# Designing a nanobody against an Empedobacter lipoprotein

Our target was a lipoprotein from Empedobacter.

Target sequence: MLKKILFLFIGMLIINSCTPLYNKKYLIKGDYPKITNNIETNGYYYRQYEKDGGITMLVLLNNGIAHIPNTGYGINDCGSPIDLECDIRIKEEQLVKFSNMKIDTDKQSNANIFLWNWGKYEIKNDTITIQWFYNIHGRLFLAEEKGKIINSKSIHFFNSKSYYSKKSQSGKSINNLYEFKPFDISVLYKKIPKRLIDKK

Starting nanobody, numbered sequentially rather than by an antibody scheme: QVQLQESGGGLVQAGGSLRLSCAASGSPVSIMVVGWYRQAPGKLRELVAAITIDGITKYADSVKGRFTISRDNAKNTVYLQMNSLKAEDTAVYYCNAKVNDFGRLERYWGQGTQVTVSS

Modelled complex:
Amino acid sequence: MLKKILFLFIGMLIINSCTPLYNKKYLIKGDYPKITNNIETNGYYYRQYEKDGGITMLVLLNNGIAHIPNTGYGINDCGSPIDLECDIRIKEEQLVKFSNMKIDTDKQSNANIFLWNWGKYEIKNDTITIQWFYNIHGRLFLAEEKGKIINSKSIHFFNSKSYYSKKSQSGKSINNLYEFKPFDISVLYKKIPKRLIDKK
Amino acid sequence: QVQLQESGGGLVQAGGSLRLSCAASGSPVSIMVVGWYRQAPGKLRELVAAITIDGITKYADSVKGRFTISRDNAKNTVYLQMNSLKAEDTAVYYCNAKVNDFGRLERYWGQGTQVTVSS
Repeated sequence: MLKKILFLFIGMLIINSCTPLYNKKYLIKGDYPKITNNIETNGYYYRQYEKDGGITMLVLLNNGIAHIPNTGYGINDCGSPIDLECDIRIKEEQLVKFSNMKIDTDKQSNANIFLWNWGKYEIKNDTITIQWFYNIHGRLFLAEEKGKIINSKSIHFFNSKSYYSKKSQSGKSINNLYEFKPFDISVLYKKIPKRLIDKK
Repeated sequence: QVQLQESGGGLVQAGGSLRLSCAASGSPVSIMVVGWYRQAPGKLRELVAAITIDGITKYADSVKGRFTISRDNAKNTVYLQMNSLKAEDTAVYYCNAKVNDFGRLERYWGQGTQVTVSS
């Protein structure tokens, strides 16, 4: 275990001080999306995994920033039977822990590469497009999902793609329903990577 | 396109041992969180054992001390060594991999392998 962690740090030390960021030309433009009343921004959207439990989160901030926290590879302690309340508690605790970390999410030396996953979103009518940068061997590439807003508390994502390659840009069909839960995510505004904010 | 193929199931007497294998293709097991789940008839699928990318293991209380999960990166395979088997271990055993796919943690499942423990 310790040797694997050290090996990962050594590999990261040979990379430049800023993690390379690819596919920026496809990133949704604009500092602030138009205000919309068909989504909620004072909490998170989540989806529970039906066969093995756990949730994934999607945070939509009121300034057009999207974040997918807690995408790490940790073991789900809620086990069996599947327990949504436990799954939610664990992920909320992880989000609070991240919110209290003193880390620079723009720096390559970030020890937890799963804390990336920041991007932007836009809404056109009832279609939402979310984008985020994800890590492939120390380099950040753009991923994207499209969804239908069912109501302010429910979004159905139907398409997923990555700009990593021409093949991945063909995308794939998905069928992922997210539900909203209110939660204090206000501290996440202080964690937005500066490289996502358009410079003027 | 991660694919998982389980093997090593079968019929065994109580007190016996089996070793399940989960062979992965499409991605290295060294970057997966791999778990073994089991489902007995009429029951929900439950976690048996899991191993993280950095080698941390977790076990269901009902199997602690009897089962061991391990990973062989050279063979791209994860194993479940099952010792001191009991009738209540009878189930279909499934391999699960959690892989970073487009920045999302995606799940992949094998087809399952039957383990039957006779008394």

Every structure and binding outcome here was computed, and none was measured.

## 1. T52N

When T52N was made, recognition of the target was predicted to deteriorate. In the parent, meaning the best design so far, this CDR2 threonine lay against the target's I75. With asparagine, the complex could not be modelled reliably. Threonine offers isoleucine a methyl group, so a polar amide may have been a poorer partner.

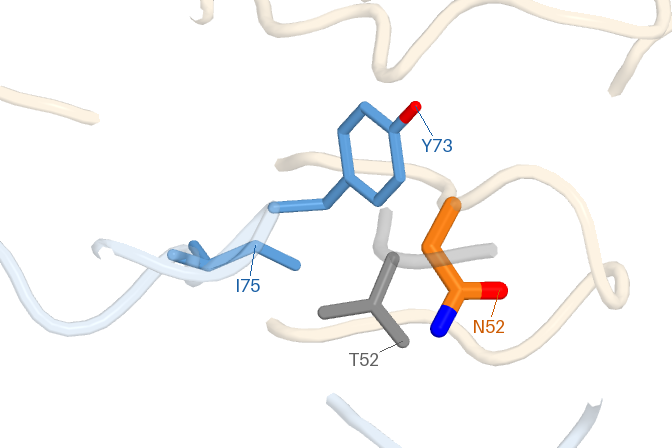
T52N beside target Y73 and I75, with the old side chain gray, the new one orange and the target's residues blue. Throughout, dashed lines are the polar contacts of just the one model drawn; the description keeps to bonds found in a majority of the models.

## 2. A50F

Predicted affinity for the A50F variant went down. This CDR2 alanine also rested on target I75. You might expect phenylalanine to suit such a greasy neighbour, but no trustworthy arrangement emerged. Perhaps the ring was hard to accommodate in this parent.

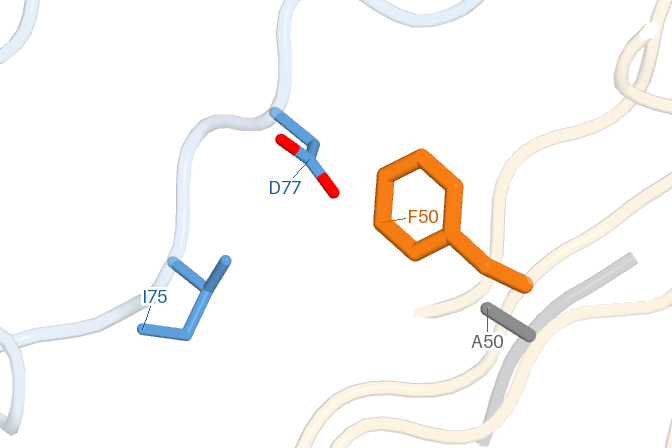
A50F with target I75 and D77.

## 3. V33I and D54F

Swapping in V33I and D54F left the nanobody a weaker binder in the prediction. V33, in CDR1, had only grazed target Y73, and D54, in CDR2, had no consistent partner. The variant's placement was uncertain, and those sparse contacts explained little. We could not blame either change alone.

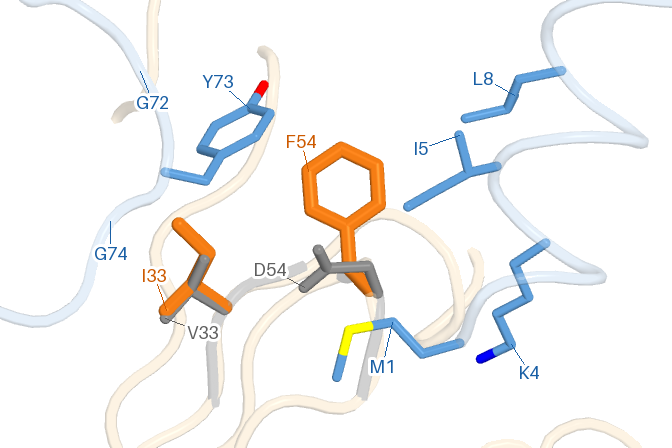
V33I and D54F laid onto the parent's pose, with target residues including G72, Y73 and G74.

## 4. L105M

With L105M, computed binding came out about equal to the parent's. The CDR3 leucine had a backbone hydrogen bond to target Y49, whereas methionine merely brushed Y49 and N70. The nanobody's R107 also lost its hydrogen bond to the backbone of target G53. Those losses apparently cost little, but the starting design stayed the parent.

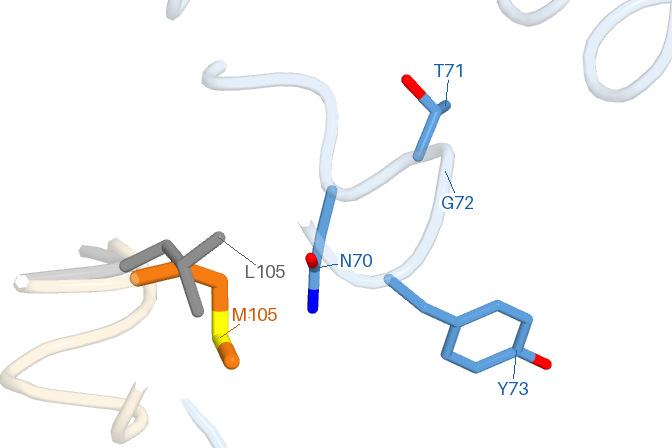
L105M alongside target N70, T71, G72 and Y73.

## 5. I53W and R104V

Once I53W and R104V were made, modelled recognition deteriorated. I53, in CDR2, had no regular contact, but look at what R104 had been doing in CDR3. It lay against target W132 and E145, formed a salt bridge with E145 and hydrogen-bonded to Y178. Valine has neither the reach nor the charge for that job. This was a plausible cause, although the variant could not be placed with confidence and the tryptophan may have contributed.

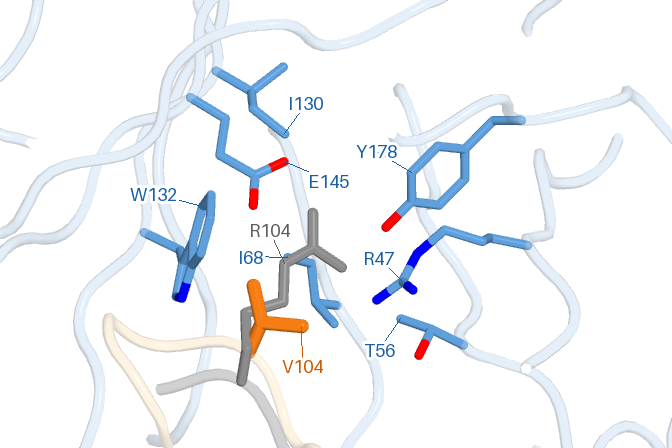
R104V amid target residues including W132, E145 and Y178.

## 6. G103L

Predicted affinity for the G103L variant fell sharply. This CDR3 glycine had sat in light contact with target N117, W132 and Y134, and leucine gave no dependable model of the complex. Glycine takes up minimal room and allows unusual backbone angles, and the loop may have needed either property.

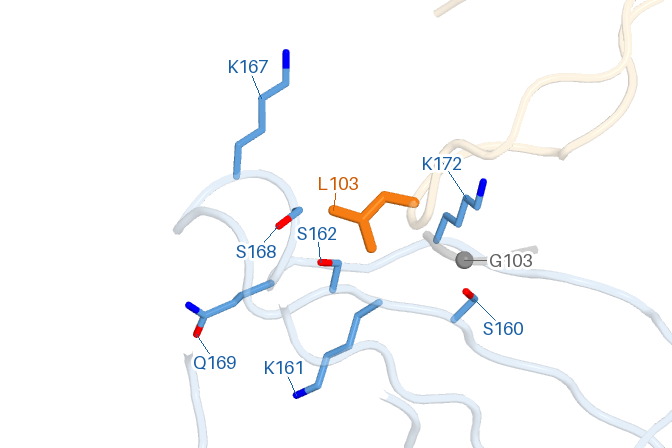
G103L laid onto the parent's pose, near target residues including S160, K161 and S162.

## 7. T57I and F102M

Swapping in T57I and F102M made the nanobody a stronger predicted binder. Position 57, in CDR2, had no lasting contact before or after. In CDR3, F102 had lain against target K161, S162, S168 and K172. Methionine kept the backbone hydrogen bond to W132 and the contact with S162, but now nestled against Y134 and A143. The nanobody's V33 also gained contact with target G74.

A flexible, nonpolar chain plausibly suited that tyrosine and alanine, although the changes were not tested separately. Both went into the new parent.

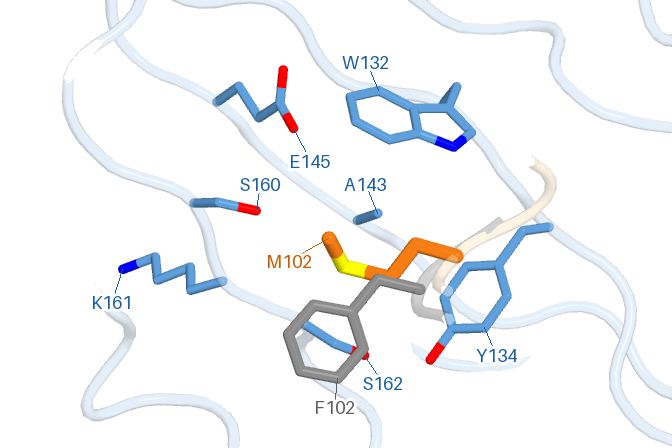
F102M among target residues including W132, Y134, A143 and S162.

## 8. E106H

With E106H, predicted binding came out stronger than for the parent. Notice that this CDR3 change gave up a salt bridge to target R47. Histidine settled against target Y49 and G53 instead, and the nanobody shifted. Its K98 gained a salt bridge to target D77, and its R107 gained hydrogen bonds to the backbone of target D52 and G53, while V33 left target G74.

Ring packing and the removal of a negative charge near an acidic loop may both have helped. E106H was carried forward.

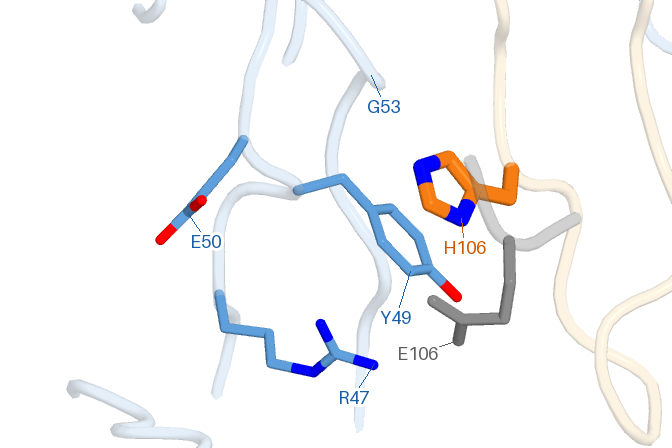
E106H with target R47, Y49, E50 and G53.

## 9. G103S and H106P

When G103S and H106P were made together, predicted recognition deteriorated badly. By now, the backbone of the nanobody's G103 hydrogen-bonded to target N70 and N117, while H106 rested on target Y49 and G53. The variant had no convincing placement. Serine adds a side chain and proline restricts the backbone, so either could have disturbed CDR3.

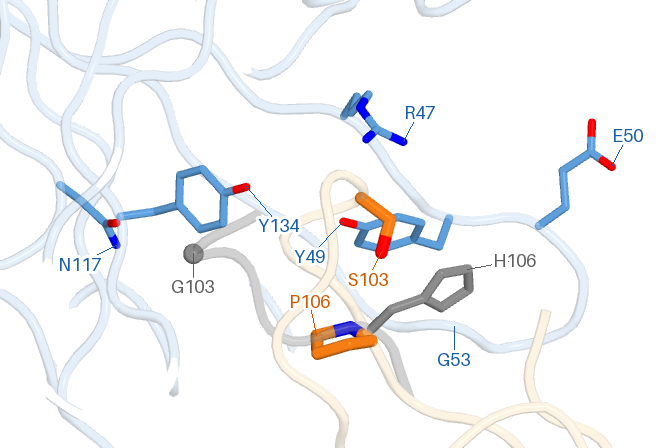
G103S and H106P laid onto the parent's pose, with target residues including Y49, G53, N117 and Y134.

## 10. K98Y and H106L

Predicted affinity for the variant with K98Y and H106L went down. In CDR3, tyrosine kept lysine's hydrogen bond to the backbone of target G74 but could not replace its salt bridge to D77. Leucine kept contact with target Y49 but not G53.

The nanobody shifted, its R107 and Y108 gained contacts with target Y49, and R107 lost its hydrogen bonds to the backbone of target D52 and G53. Losing the charge pair or that backbone grip could explain the decline.

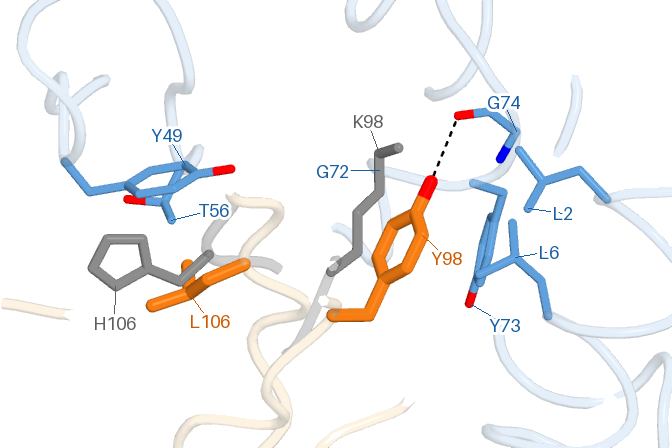
K98Y and H106L with target residues including Y49, Y73 and G74.

## 11. G103K

Swapping in G103K left a much weaker binder in the calculation. The glycine's backbone had bonded to target N70 and N117, and with lysine no reliable complex appeared. A charged chain fared poorly, as nonpolar leucine had, which suggested a problem of space or backbone shape.

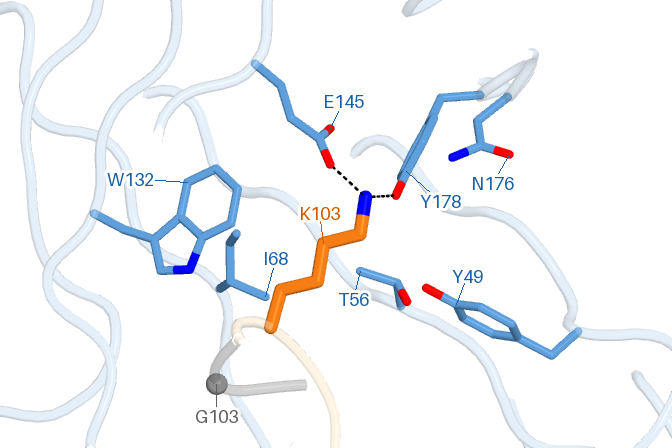
G103K with target residues including Y49, W132 and E145.

## 12. D54F and R104K

With D54F and R104K, modelled binding came out about equal to the parent's. Phenylalanine traded a hydrogen bond to target Y73 for packing against Y73 and I113. Lysine preserved arginine's packing on target T56, I68 and W132, its salt bridge to E145 and its hydrogen bond to Y178. Elsewhere, the nanobody's K98 lost its salt bridge to target D77.

Either long, positive side chain seemed to serve at 104, though gains and losses may have cancelled. We kept the parent.

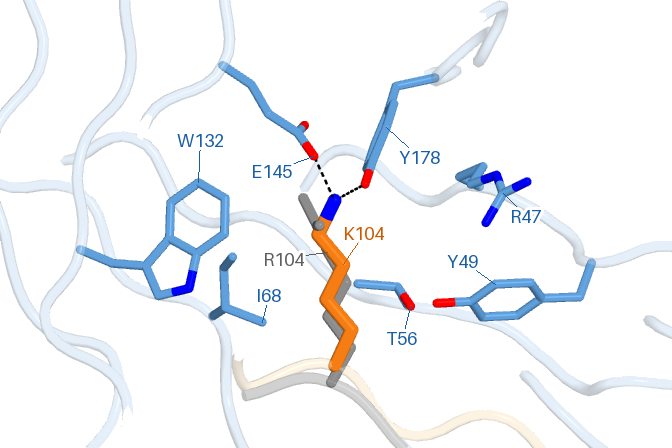
R104K among target residues including T56, I68, W132, E145 and Y178.

## 13. R107S

When R107S was made, computed recognition deteriorated severely. This CDR3 arginine had formed salt bridges with the target's loop residues D52 and D77 and with D87 on a helix, and had hydrogen-bonded to the backbone of D52 and G53. Serine held on to none of these.

The nanobody moved, losing the salt bridge from K98 to target D77 and the hydrogen bond from G103 to target N70. With only one change involved, we could infer that arginine anchored the loop in this acidic patch.

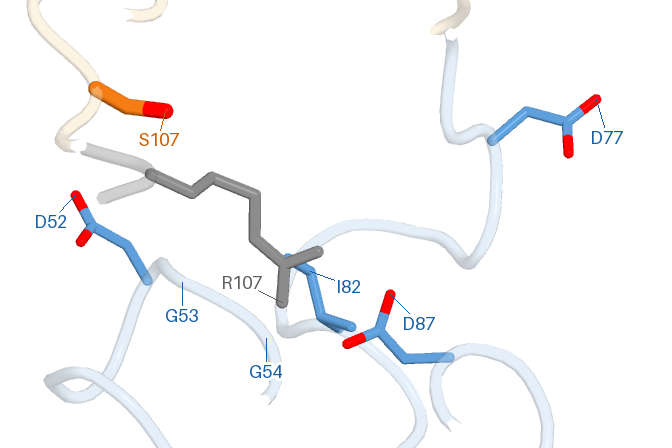
R107S with target residues including D52, G53, D77 and D87.

## 14. H106E and R107Y

Predicted affinity for the variant with H106E and R107Y dropped steeply. Glutamate recovered the salt bridge to target R47 and still touched Y49. Tyrosine lay against target Y49 and hydrogen-bonded to K91, but arginine's salt bridges were gone.

As the nanobody shifted, its N100 and L105 gained contacts, while K98, G103 and R104 lost some. Both changes made CDR3 more negative, probably a poor match for the target's aspartates.

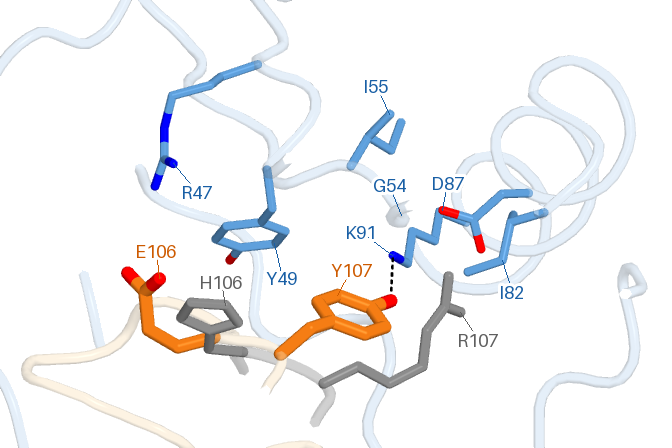
H106E and R107Y with target residues including R47, Y49, D87 and K91.

## 15. A50F and L105F

Swapping in A50F and L105F left an about equally good binder, as modelled. F50 pressed against target I75, which alanine now barely reached. F105 kept leucine's contact with target N70 and added Y73 and G74. The extra packing brought no clear gain, so the parent stayed.

Remember that A50F alone had lowered predicted binding earlier. Its effect seemed to depend on context, whether the altered parent or the accompanying change.

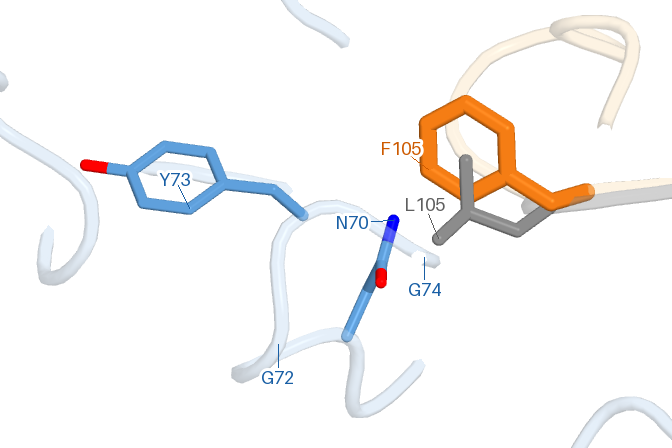
L105F beside target N70, G72, Y73 and G74.

## 16. G103M

With G103M, predicted binding came out far weaker than for the parent. Once again we had replaced the glycine whose backbone bonded to target N70 and N117, and once again the complex was uncertain. Even a flexible, unbranched side chain seemed not to fit this part of CDR3.

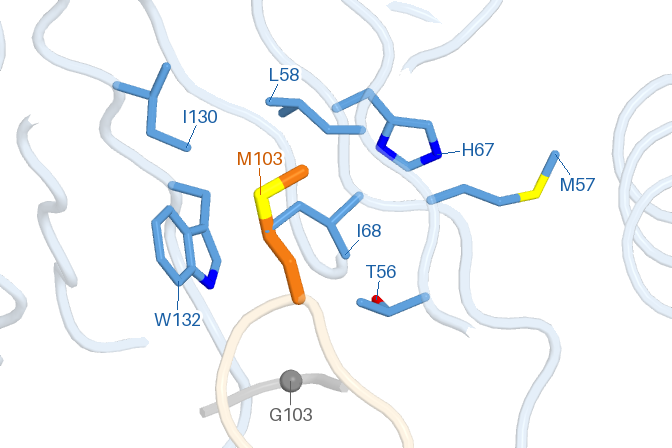
G103M laid onto the parent's pose, near target residues including T56, I68 and W132.

## 17. P28I and V34M

When P28I and V34M were made, recognition was predicted to improve. Neither CDR1 position touched the target consistently, before or after. The gains came elsewhere in the nanobody: V29 met target I136, V33 met target I75, and K98 hydrogen-bonded to the backbone of target N76.

Replacing a rigid proline or repacking beneath the loop may have repositioned these residues, but we could not separate the effects. Both changes joined the parent.

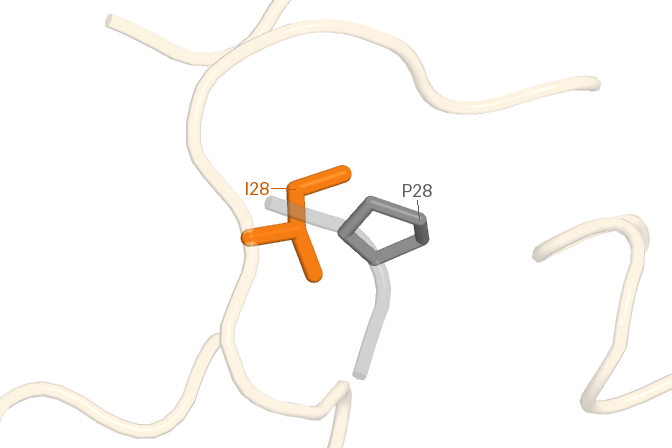
P28I, with the old binder laid onto the new pose and no target residue close enough to draw.

## 18. T52N and M102P

Predicted affinity for the variant with T52N and M102P went down a long way. Threonine had packed against target Y73 and I75, whereas asparagine only skimmed Y73. Proline kept contact with target Y134 but lost W132 and A143, along with the backbone hydrogen bond to W132. Proline has no amide hydrogen to donate, which may explain that lost bond.

The nanobody shifted, and its V29, V33 and K98 lost contacts too. Either change could have contributed, and we kept neither.

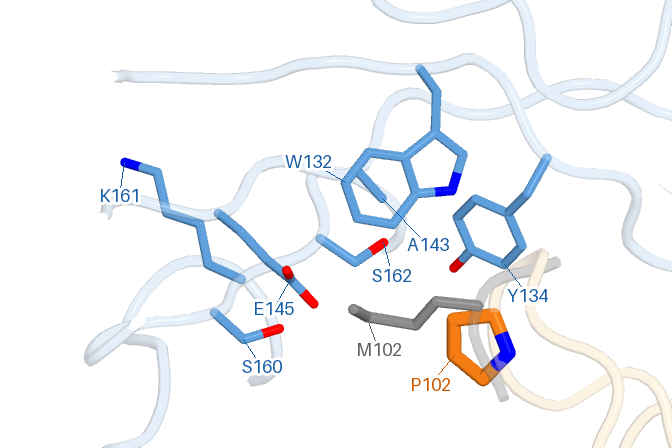
M102P among target residues including W132, Y134 and A143.

## What the predictions favored

The overall best design came from variant 17 and carried P28I, V34M, T57I, F102M and E106H. Its interface was modelled with confidence, and its predicted binding was far better than at the start.

Final sequence: QVQLQESGGGLVQAGGSLRLSCAASGSIVSIMVMGWYRQAPGKLRELVAAITIDGIIKYADSVKGRFTISRDNAKNTVYLQMNSLKAEDTAVYYCNAKVNDMGRLHRYWGQGTQVTVSS

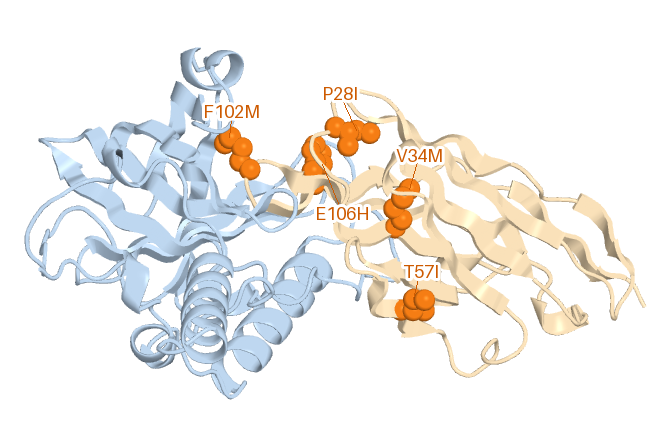
The whole final complex, with the target pale blue, the binder pale orange and side chains that differ from the start shown as orange spheres.

So what did this target want? The predictions favored an interface carried largely by CDR3, with positive charges facing acidic residues: R107 toward target D77 and D87, K98 toward D77, and arginine or lysine at 104 reaching E145 beside W132. Between these, they favored flexible, nonpolar methionine at 102 against target W132, Y134 and A143, glycine at 103 with its backbone bonded to target N70 and N117, and histidine at 106 against target Y49 and G53.

Around that core, the nanobody's V33 and T52 offered compact packing against target Y73 and I75. Its I28, M34 and I57 arrived in paired changes that improved predicted binding, so any individual benefit was unproven and presumably indirect. Extra bulk at 50 and 105 brought no predicted gain.

Above all, the predictions argued against replacing the nanobody's G103 or removing the charge at 107. They also disfavored asparagine at 52, glutamate at 106 and, on less direct evidence, proline at 102 or 106 and uncharged residues at 98 or 104.